# Fitting a minibinder to a helical patch on a Harpellales GSKIP domain protein

The surface this binder covers lies toward the C-terminal end of its target, a GSKIP domain-containing protein from Harpellales. It is mostly helical, with a strip of methionine, tyrosine, leucine and valine side chains bordered by charged and polar ones. Against it sits a 64-residue minibinder built from three helices. Every structure and binding effect described here comes from computation, not measurement.

Target sequence: MFSANDELNETIKEHLYGISTCKMIELKDGNARALLKLLEGDELLIELSEKYYRIIEIKNSNNPNLFKLNYNYESLTALLRDSSMKFQDQMYKELVSKLEKFA

Starting binder: SEEEKKALKFAKEILKELKNPKENKFLKKILKQVLKFFEEKGDEFRALTVRLMIKILDEDERNQ

Co-folded model of the target and the binder:
């Protein structure tokens, strides 16, 4: 259907409520990468390869031991849940917001 | 009822964007917190919508 770059981009868009910034790194080898800045300020290089999301490099963090390098997450949501305490709070707020917009 | 039909449609629309079989237990945990928020606010329609979202996720879990 779509390339790994397209898939990673669309998945990141679905999680923007819980990410500070992102920068796609276009690859031509069937994988996709992005530089994510978490709400905590940590910067992670992530990769989507063969349906798995993984952190391949911790670019900037005061607490790098919080992250599982090269661990295969089955979704970006799982990666963010495990890596960012503020992501869970923002997911709650996003759900409340979506429910309040209707009617 | 008509209100229940609206709430079910709304629940399905929101879940369409958010359901992921691998993360539905986490989503349900957050939805239980959201349910309490709307129950305490007295917003019956949104509370009903969230209860239906949780019910849909429970049904999906049983079908695994």
């Amino acid at each position: 259907m779509f390339s790994a770059n397209d898939e990673l981009n669309e998945t990141i868009k679905e999680h923007l409520y819980g990410i500070s910034t992102c920068k796609m790194i276009e690859l031509k080898d069937g994988n996709a990468r992005a530089l994510l800045k978490l709400l905590e300020g940590d910067e992670l290089l992530i990769e989507l390869s063969e349906k798995y999301y993984r952190i391949i490099e911790i670019k900037n963090s005061n607490n790098p031991n919080l992250f599982k390098l090269n661990y295969n997450y089955e979704s970006l949501t799982a990666l963010l849940r495990d890596s960012s305490m503020k992501f869970q709070d923002q997911m709650y707020k996003e759900l409340v917001s979506k429910l309040e917009k209707f009617a | 009822s008509e209100e229940e039909k609206k709430a079910l449609k709304f629940a399905k629309e929101i879940l369409k964007e958010l359901k992921n079989p691998k993360e539905n237990k986490f989503l349900k945990k957050i939805l239980k917190q959201v349910l309490k928020f709307f129950e305490e606010k007295g917003d019956e329609f949104r509370a009903l919508t969230v209860r239906l979202m949780i019910k849909i996720l429970d049904e999906d879990e049983r079908n695994q």

In the starting model, binder helix 2 runs along target M91, Y92, L95 and V96, while all three binder helices converge on target L99. Salt bridges reach target E74, R81, K98 and E100. Each mutant is made from the best design so far, called the reference, and compared with it. Mutations are always in the binder.

## F10->E, F26->N and I30->L

This triple mutant is predicted to bind far more weakly than the start. In helix 1, F10 rests against target L99 and F102, whereas the glutamate reaches only F102. In helix 2, F26 spreads over target T77, R81, Q88 and M91, but the small, polar asparagine only grazes R81. L30 keeps the isoleucine's partners, and the salt bridges to target E74 and R81 disappear. Losing two aromatic rings is a plausible cause, though the mutations cannot be separated.

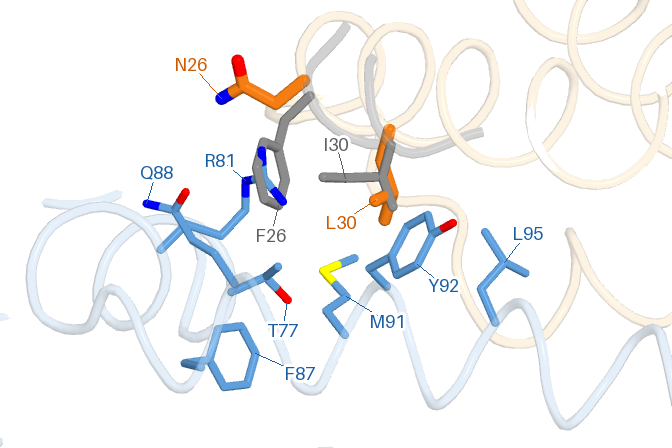
I30->L and F26->N near target T77, R81, M91, Y92 and L95, with old side chains in gray, new ones in orange and target residues in blue. Dashes in these pictures mark polar contacts in a single prediction; the text counts only contacts that most of the models share.

## F26->K

F26->K alone is predicted to weaken binding. The lysine stays beside target R81 and forms a salt bridge with target D82, but gives up T77, Q88 and M91. The binder also shifts, with its L18 gaining a backbone hydrogen bond to target R81 and its K22 leaving target E74. The new polar contacts apparently do not make up for the broad face of a ring.

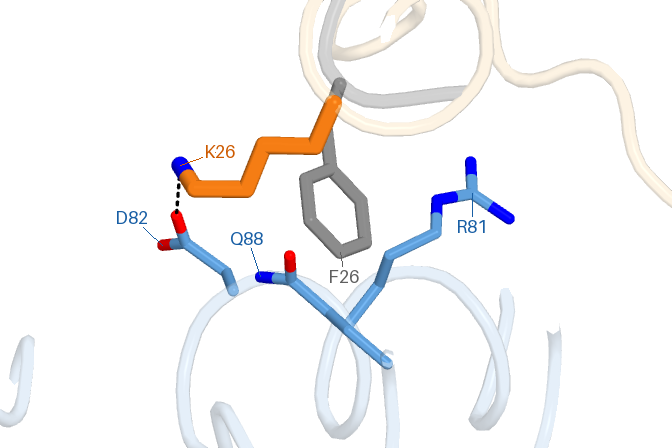
F26->K near target R81, D82 and Q88, with the old binder laid onto the new pose.

## E23->D

Predicted binding is essentially unchanged by E23->D, so the reference stays. This helix 2 glutamate touches target T77 and A78 and pairs with target R81. Aspartate, one carbon shorter, keeps only the salt bridge, which suggests that the other contacts add little here.

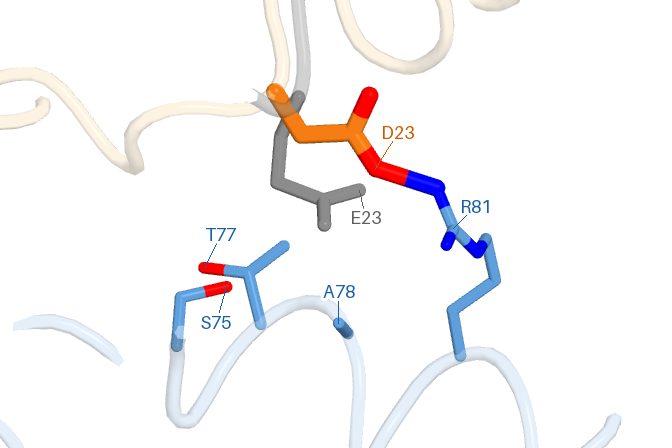
E23->D beside target S75, T77, A78 and R81.

## N20->R

N20->R makes no real difference to predicted binding and is not kept. This loop residue sits at the fringe of the interface, where asparagine brushes target S75 and arginine brushes target T77. A salt bridge appears between binder K19 and target E14, without evident benefit.

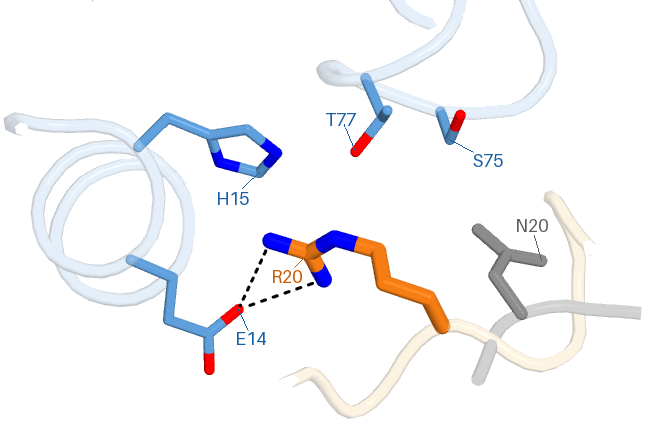
N20->R with target E14, H15, S75 and T77.

## T49->I

With T49->I, predicted binding stays about level, and the reference is unchanged. Both side chains lean on target L99 from helix 3. Both are beta-branched, and swapping a hydroxyl for more hydrocarbon brings no new partner within reach.

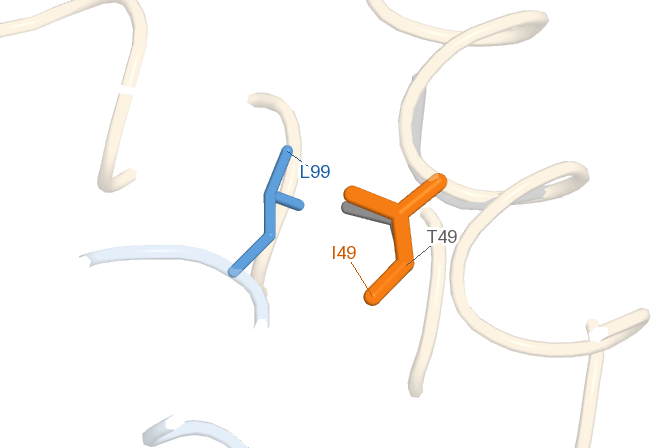
T49->I next to target L99.

## F10->W, F26->Y, F38->Y and F45->W

Enlarging these four rings is predicted to weaken binding. W10 keeps target F102 but loses L99, Y26 holds only target R81, and W45 in helix 3 slips almost off target F102. In helix 2, F38 lies against target V96, L99 and E100; the tyrosine keeps L99 and hydrogen-bonds to E100, but leaves V96. Binder K41 also loses its salt bridge to target E100. The bigger rings seem to fit less well as a set, although no single one can be blamed.

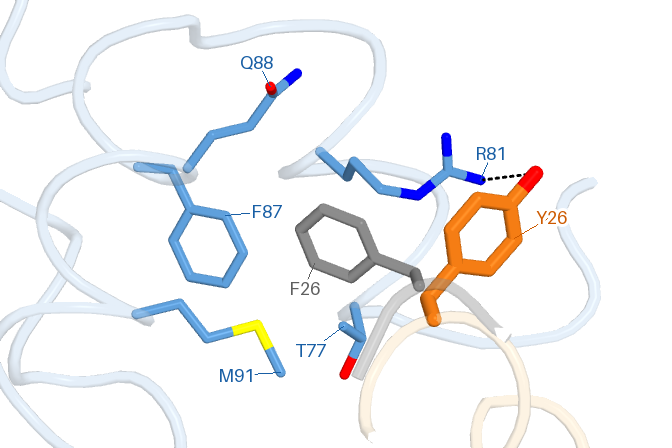
F26->Y among target T77, R81, F87, Q88 and M91.

## F10->L, L18->F, I30->S and L31->I

Predicted binding is weaker for this combination. I30 normally nestles among target M91, Y92 and L95, and serine trades that greasy cluster for a hydrogen bond to target R81. I31 largely withdraws from target L95, and L10 misses target L99. In the loop, F18 adds target K98 to the leucine's contact with L95. The net loss of nonpolar contact in the middle of the site probably outweighs these gains.

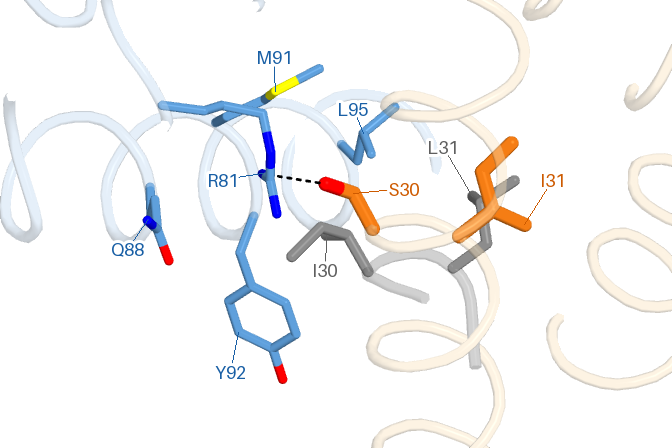
I30->S and L31->I with target R81, Q88, M91, Y92 and L95.

## E23->M, F26->L and F38->Y

Together, these mutations are predicted to weaken binding. Methionine cannot form the salt bridge to target R81 and moves over to target H15 and Y17. L26 still finds target T77, R81 and M91, exchanging Q88 for F87, while Y38 again hydrogen-bonds to target E100 and leaves V96. Binder K22 parts from target E74, so the loss may come from loosened polar anchoring at the start of helix 2.

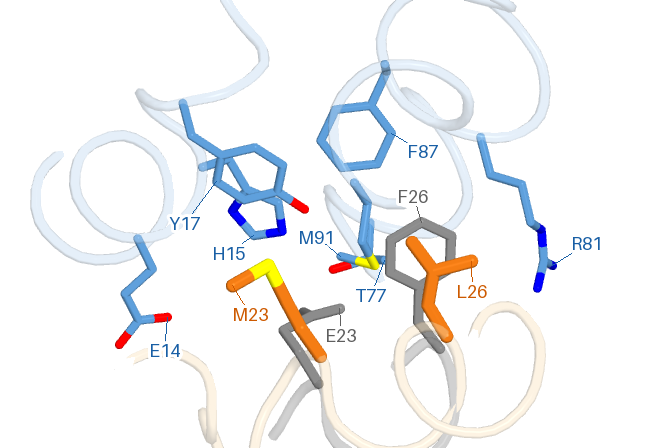
F26->L and E23->M near target H15, Y17, T77, R81, F87 and M91, with the old binder laid onto the new pose.

## K22->Q, F38->E and V50->H

Here predicted binding is far weaker, and the binder can no longer be placed reliably. In the reference, K22 pairs with target E74, while F38 and the helix 3 residue V50 both touch target L99. The mutant removes that positive charge, puts an acid where a ring met target E100, and makes position 50 polar. Any of these could hurt, but there are no trustworthy new contacts to inspect.

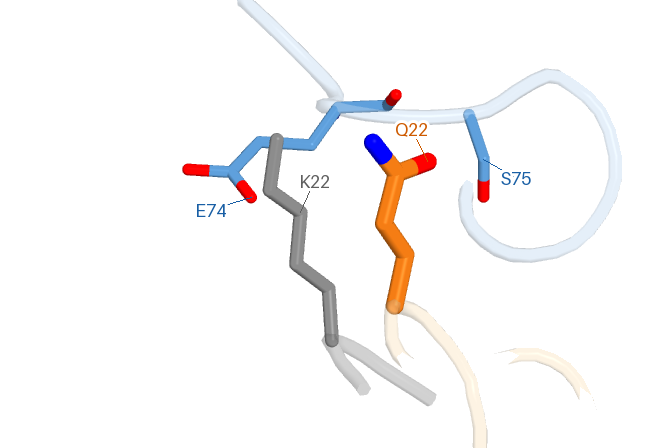
K22->Q by target E74 and S75.

## F38->L

On its own, F38->L is predicted to weaken binding drastically, again leaving the binder's placement uncertain. Leucine is still hydrophobic, so greasiness alone appears insufficient. The likely reading is that this position needs the reach and flat face of an aromatic ring to cover target L99 and E100.

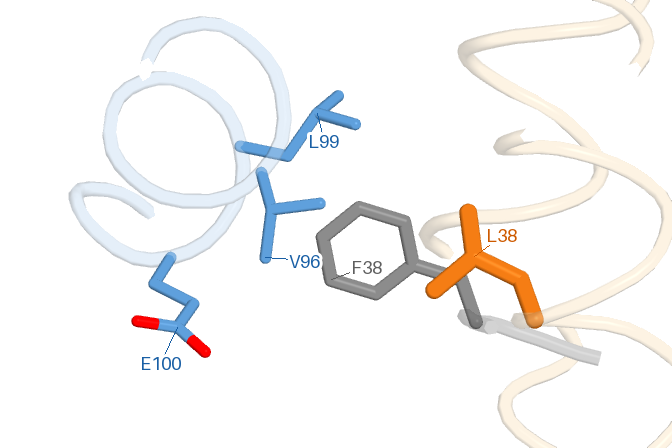
F38->L alongside target V96, L99 and E100.

## E23->D, F26->Y and V34->I

This trio is predicted to strengthen binding, and it becomes the reference. D23 now hydrogen-bonds to target S75 and T77 instead of pairing with R81, a natural role for a short carboxylate beside two hydroxyl-bearing residues. Y26 lies against target R81 and M91. I34 keeps the valine's partners, target Y92, L95 and V96, with one more carbon to fill the space.

The salt bridge to target E74 goes, as do the contacts of binder F37 and F38 with target V96. Since E23->D was neutral alone and F26->Y appeared in a mutant with weaker predicted binding, V34->I is a tempting explanation, but it is never tested by itself.

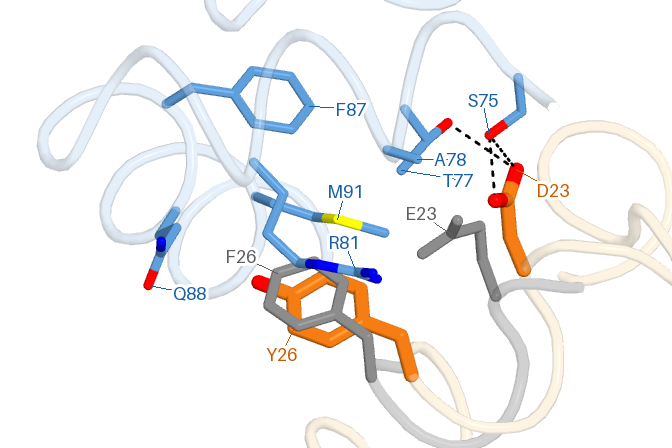
F26->Y and E23->D with target S75, T77, A78, R81 and M91.

## F10->Y, L18->Y, F38->Y and R46->H

Predicted binding is stronger again, and all four mutations are carried forward. L18 touched only target L95, whereas Y18 also spans target E94 and K98 and hydrogen-bonds to E94. Y38 adds a hydrogen bond to target E100 while staying on L99. Tyrosine suits such borders, offering a ring to the nonpolar strip and a hydroxyl to its acidic rim.

In helix 3, H46 keeps the arginine's hydrogen bonds to the backbone of target L99 and F102, but drops the one to E100. Y10 holds only target F102, which binder E13 and I14 now touch too. The gain belongs to the whole set, and it comes even though target E100 loses its salt bridge with binder K41 and ends up near the like-charged binder D43.

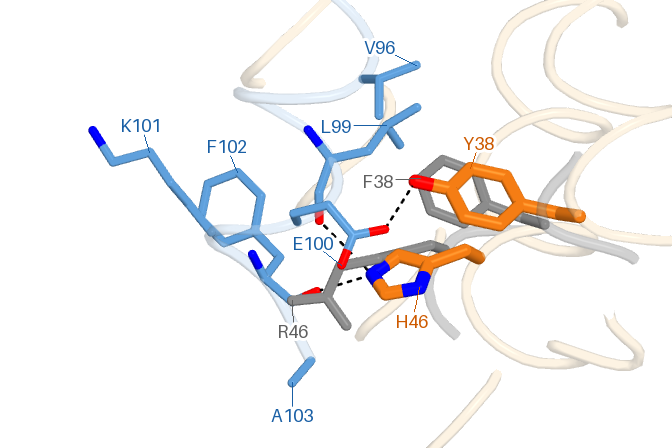
R46->H and F38->Y around target V96, L99, E100, F102 and A103.

## E17->D, D23->L and L31->D

These three changes are predicted to weaken binding sharply. Binder D17 in helix 1 preserves the salt bridge to target K98, but L23 cannot hydrogen-bond to target S75 and T77, and binder Y18 loses target E94. Position 31 only skims target L95 before and after. An aspartate there puts charge beside a nonpolar patch and might also unsettle the binder's own fold.

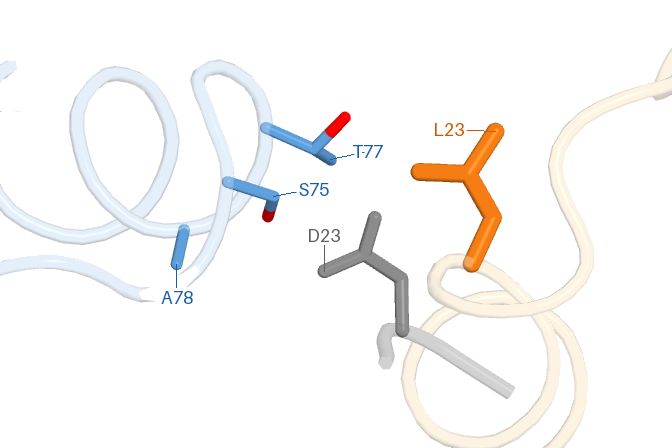
D23->L beside target S75, T77 and A78.

## Y10->N, E17->N, Y26->L and Y38->E

Predicted binding is much weaker for this mutant. Binder N17 forfeits the salt bridge to target K98. E38 still touches target L99, but replaces a hydrogen-bond donor to target E100 with a like charge. N10 stays on target F102, and L26 actually extends to target F87 and Q88, while binder I30 loses target L95. The changes at 17 and 38 are reasonable suspects, though neither is isolated.

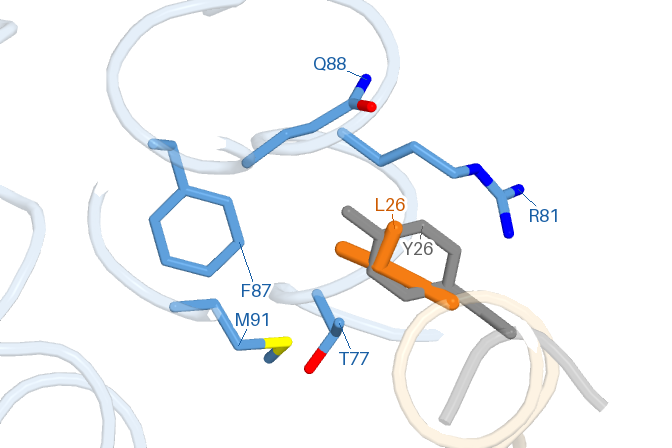
Y26->L among target T77, R81, F87, Q88 and M91.

## Y10->E, Y26->K and M53->I

This set is predicted to weaken binding severely, and no dependable binding geometry emerges. In the reference, Y10 covers target F102, Y26 meets target T77, R81 and M91, and M53 in helix 3 just reaches target L99. Replacing both rings with charged side chains is a likely cause, consistent with the earlier result for lysine alone at 26.

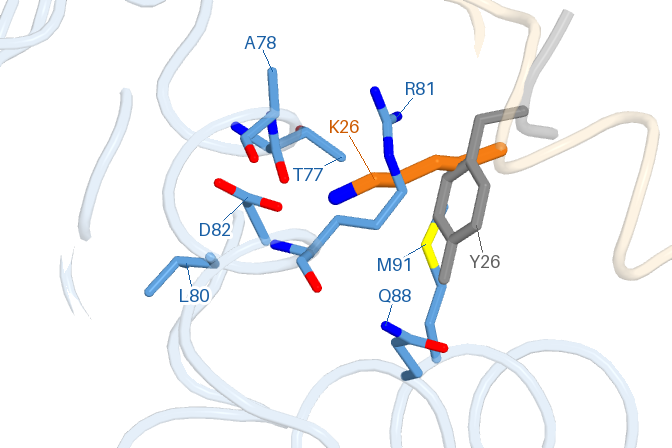
Y26->K near target T77, R81, D82 and M91, with the mutant laid onto the earlier design's pose.

## L27->I

The single mutation L27->I is predicted to strengthen binding and joins the reference. In helix 2, leucine touches target L95, while isoleucine makes only glancing contact with target M91. Binder E17 settles against target K98, and binder Y18 gives up target E94. These contacts do not explain the gain, which might reflect a subtle change in how the helices sit.

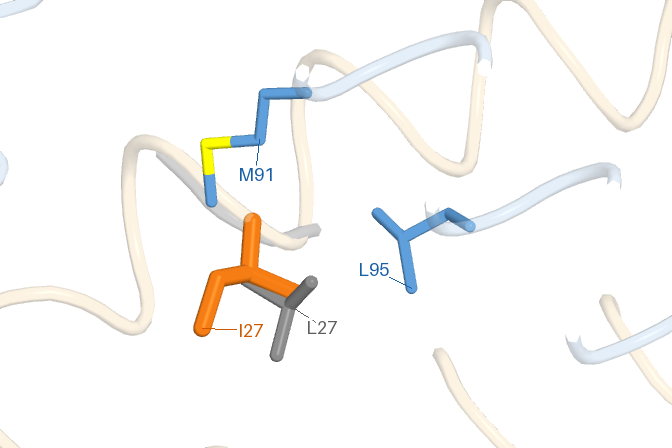
L27->I near target M91 and L95.

## K6->E, H46->R and D58->E

Predicted binding is weaker with these mutations, so the reference stands. Neither position 6 in helix 1 nor position 58 in helix 3 has a lasting contact with the target, before or after. R46 regains target E100, including the hydrogen bond to its backbone, but binder E17 and Y18 no longer lie snugly against target K98. A gain at one edge may be disturbing another, although the distant mutations could also contribute.

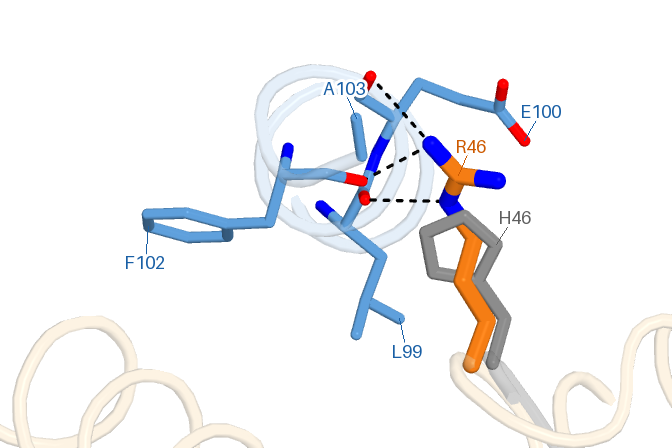
H46->R with target L99, E100, F102 and A103.

## What this target wants from a binder

The best design overall is the L27->I mutant, which also carries F10->Y, L18->Y, E23->D, F26->Y, V34->I, F38->Y and R46->H. Its modelled interface is confident, and its predicted binding is far stronger than that of the start.

Final binder: SEEEKKALKYAKEILKEYKNPKDNKYIKKILKQILKFYEEKGDEFHALTVRLMIKILDEDERNQ

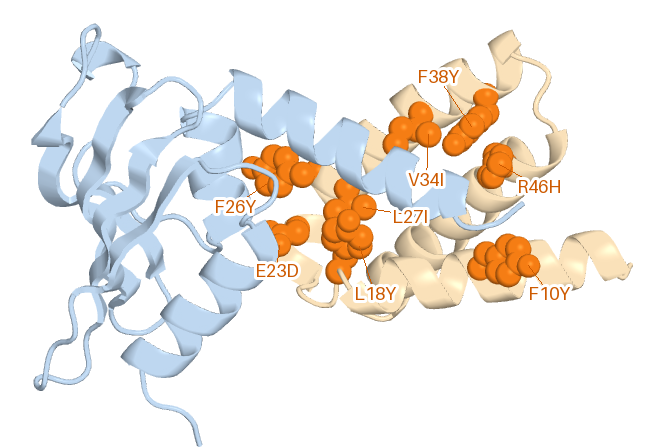
The whole final complex, with the target in pale blue, the binder in pale orange and the side chains that differ from the start as orange spheres.

The predictions favor a nonpolar center, with binder I30 and I34 covering target M91, Y92, L95 and V96, and binder I14, T49 and V50 surrounding target L99. Isoleucine is preferred to leucine at 27, for reasons that remain unclear.

Around that center they favor aromatic rings. The clearest cases are binder position 38, over target L99 and E100, and position 26, against target R81, where single mutations away from phenylalanine weaken predicted binding. The best design has tyrosine at both, as well as at 10, facing target F102, and at 18, spanning target M91, L95 and K98.

At the rim, the favored arrangement has an acid at binder position 17 for target K98, aspartate at 23 for target S75 and T77, and histidine at 46 for the backbone of target L99 and F102. Support for these comes from combined mutations, so it is less certain.

The predictions argue against trading the rings for charged or small side chains, and against polar residues at binder positions 30, 31 and 50, though those were tried only in combination. They also give little reason to chase contacts for their own sake, since several mutants gain a salt bridge or hydrogen bond with no rise in predicted binding.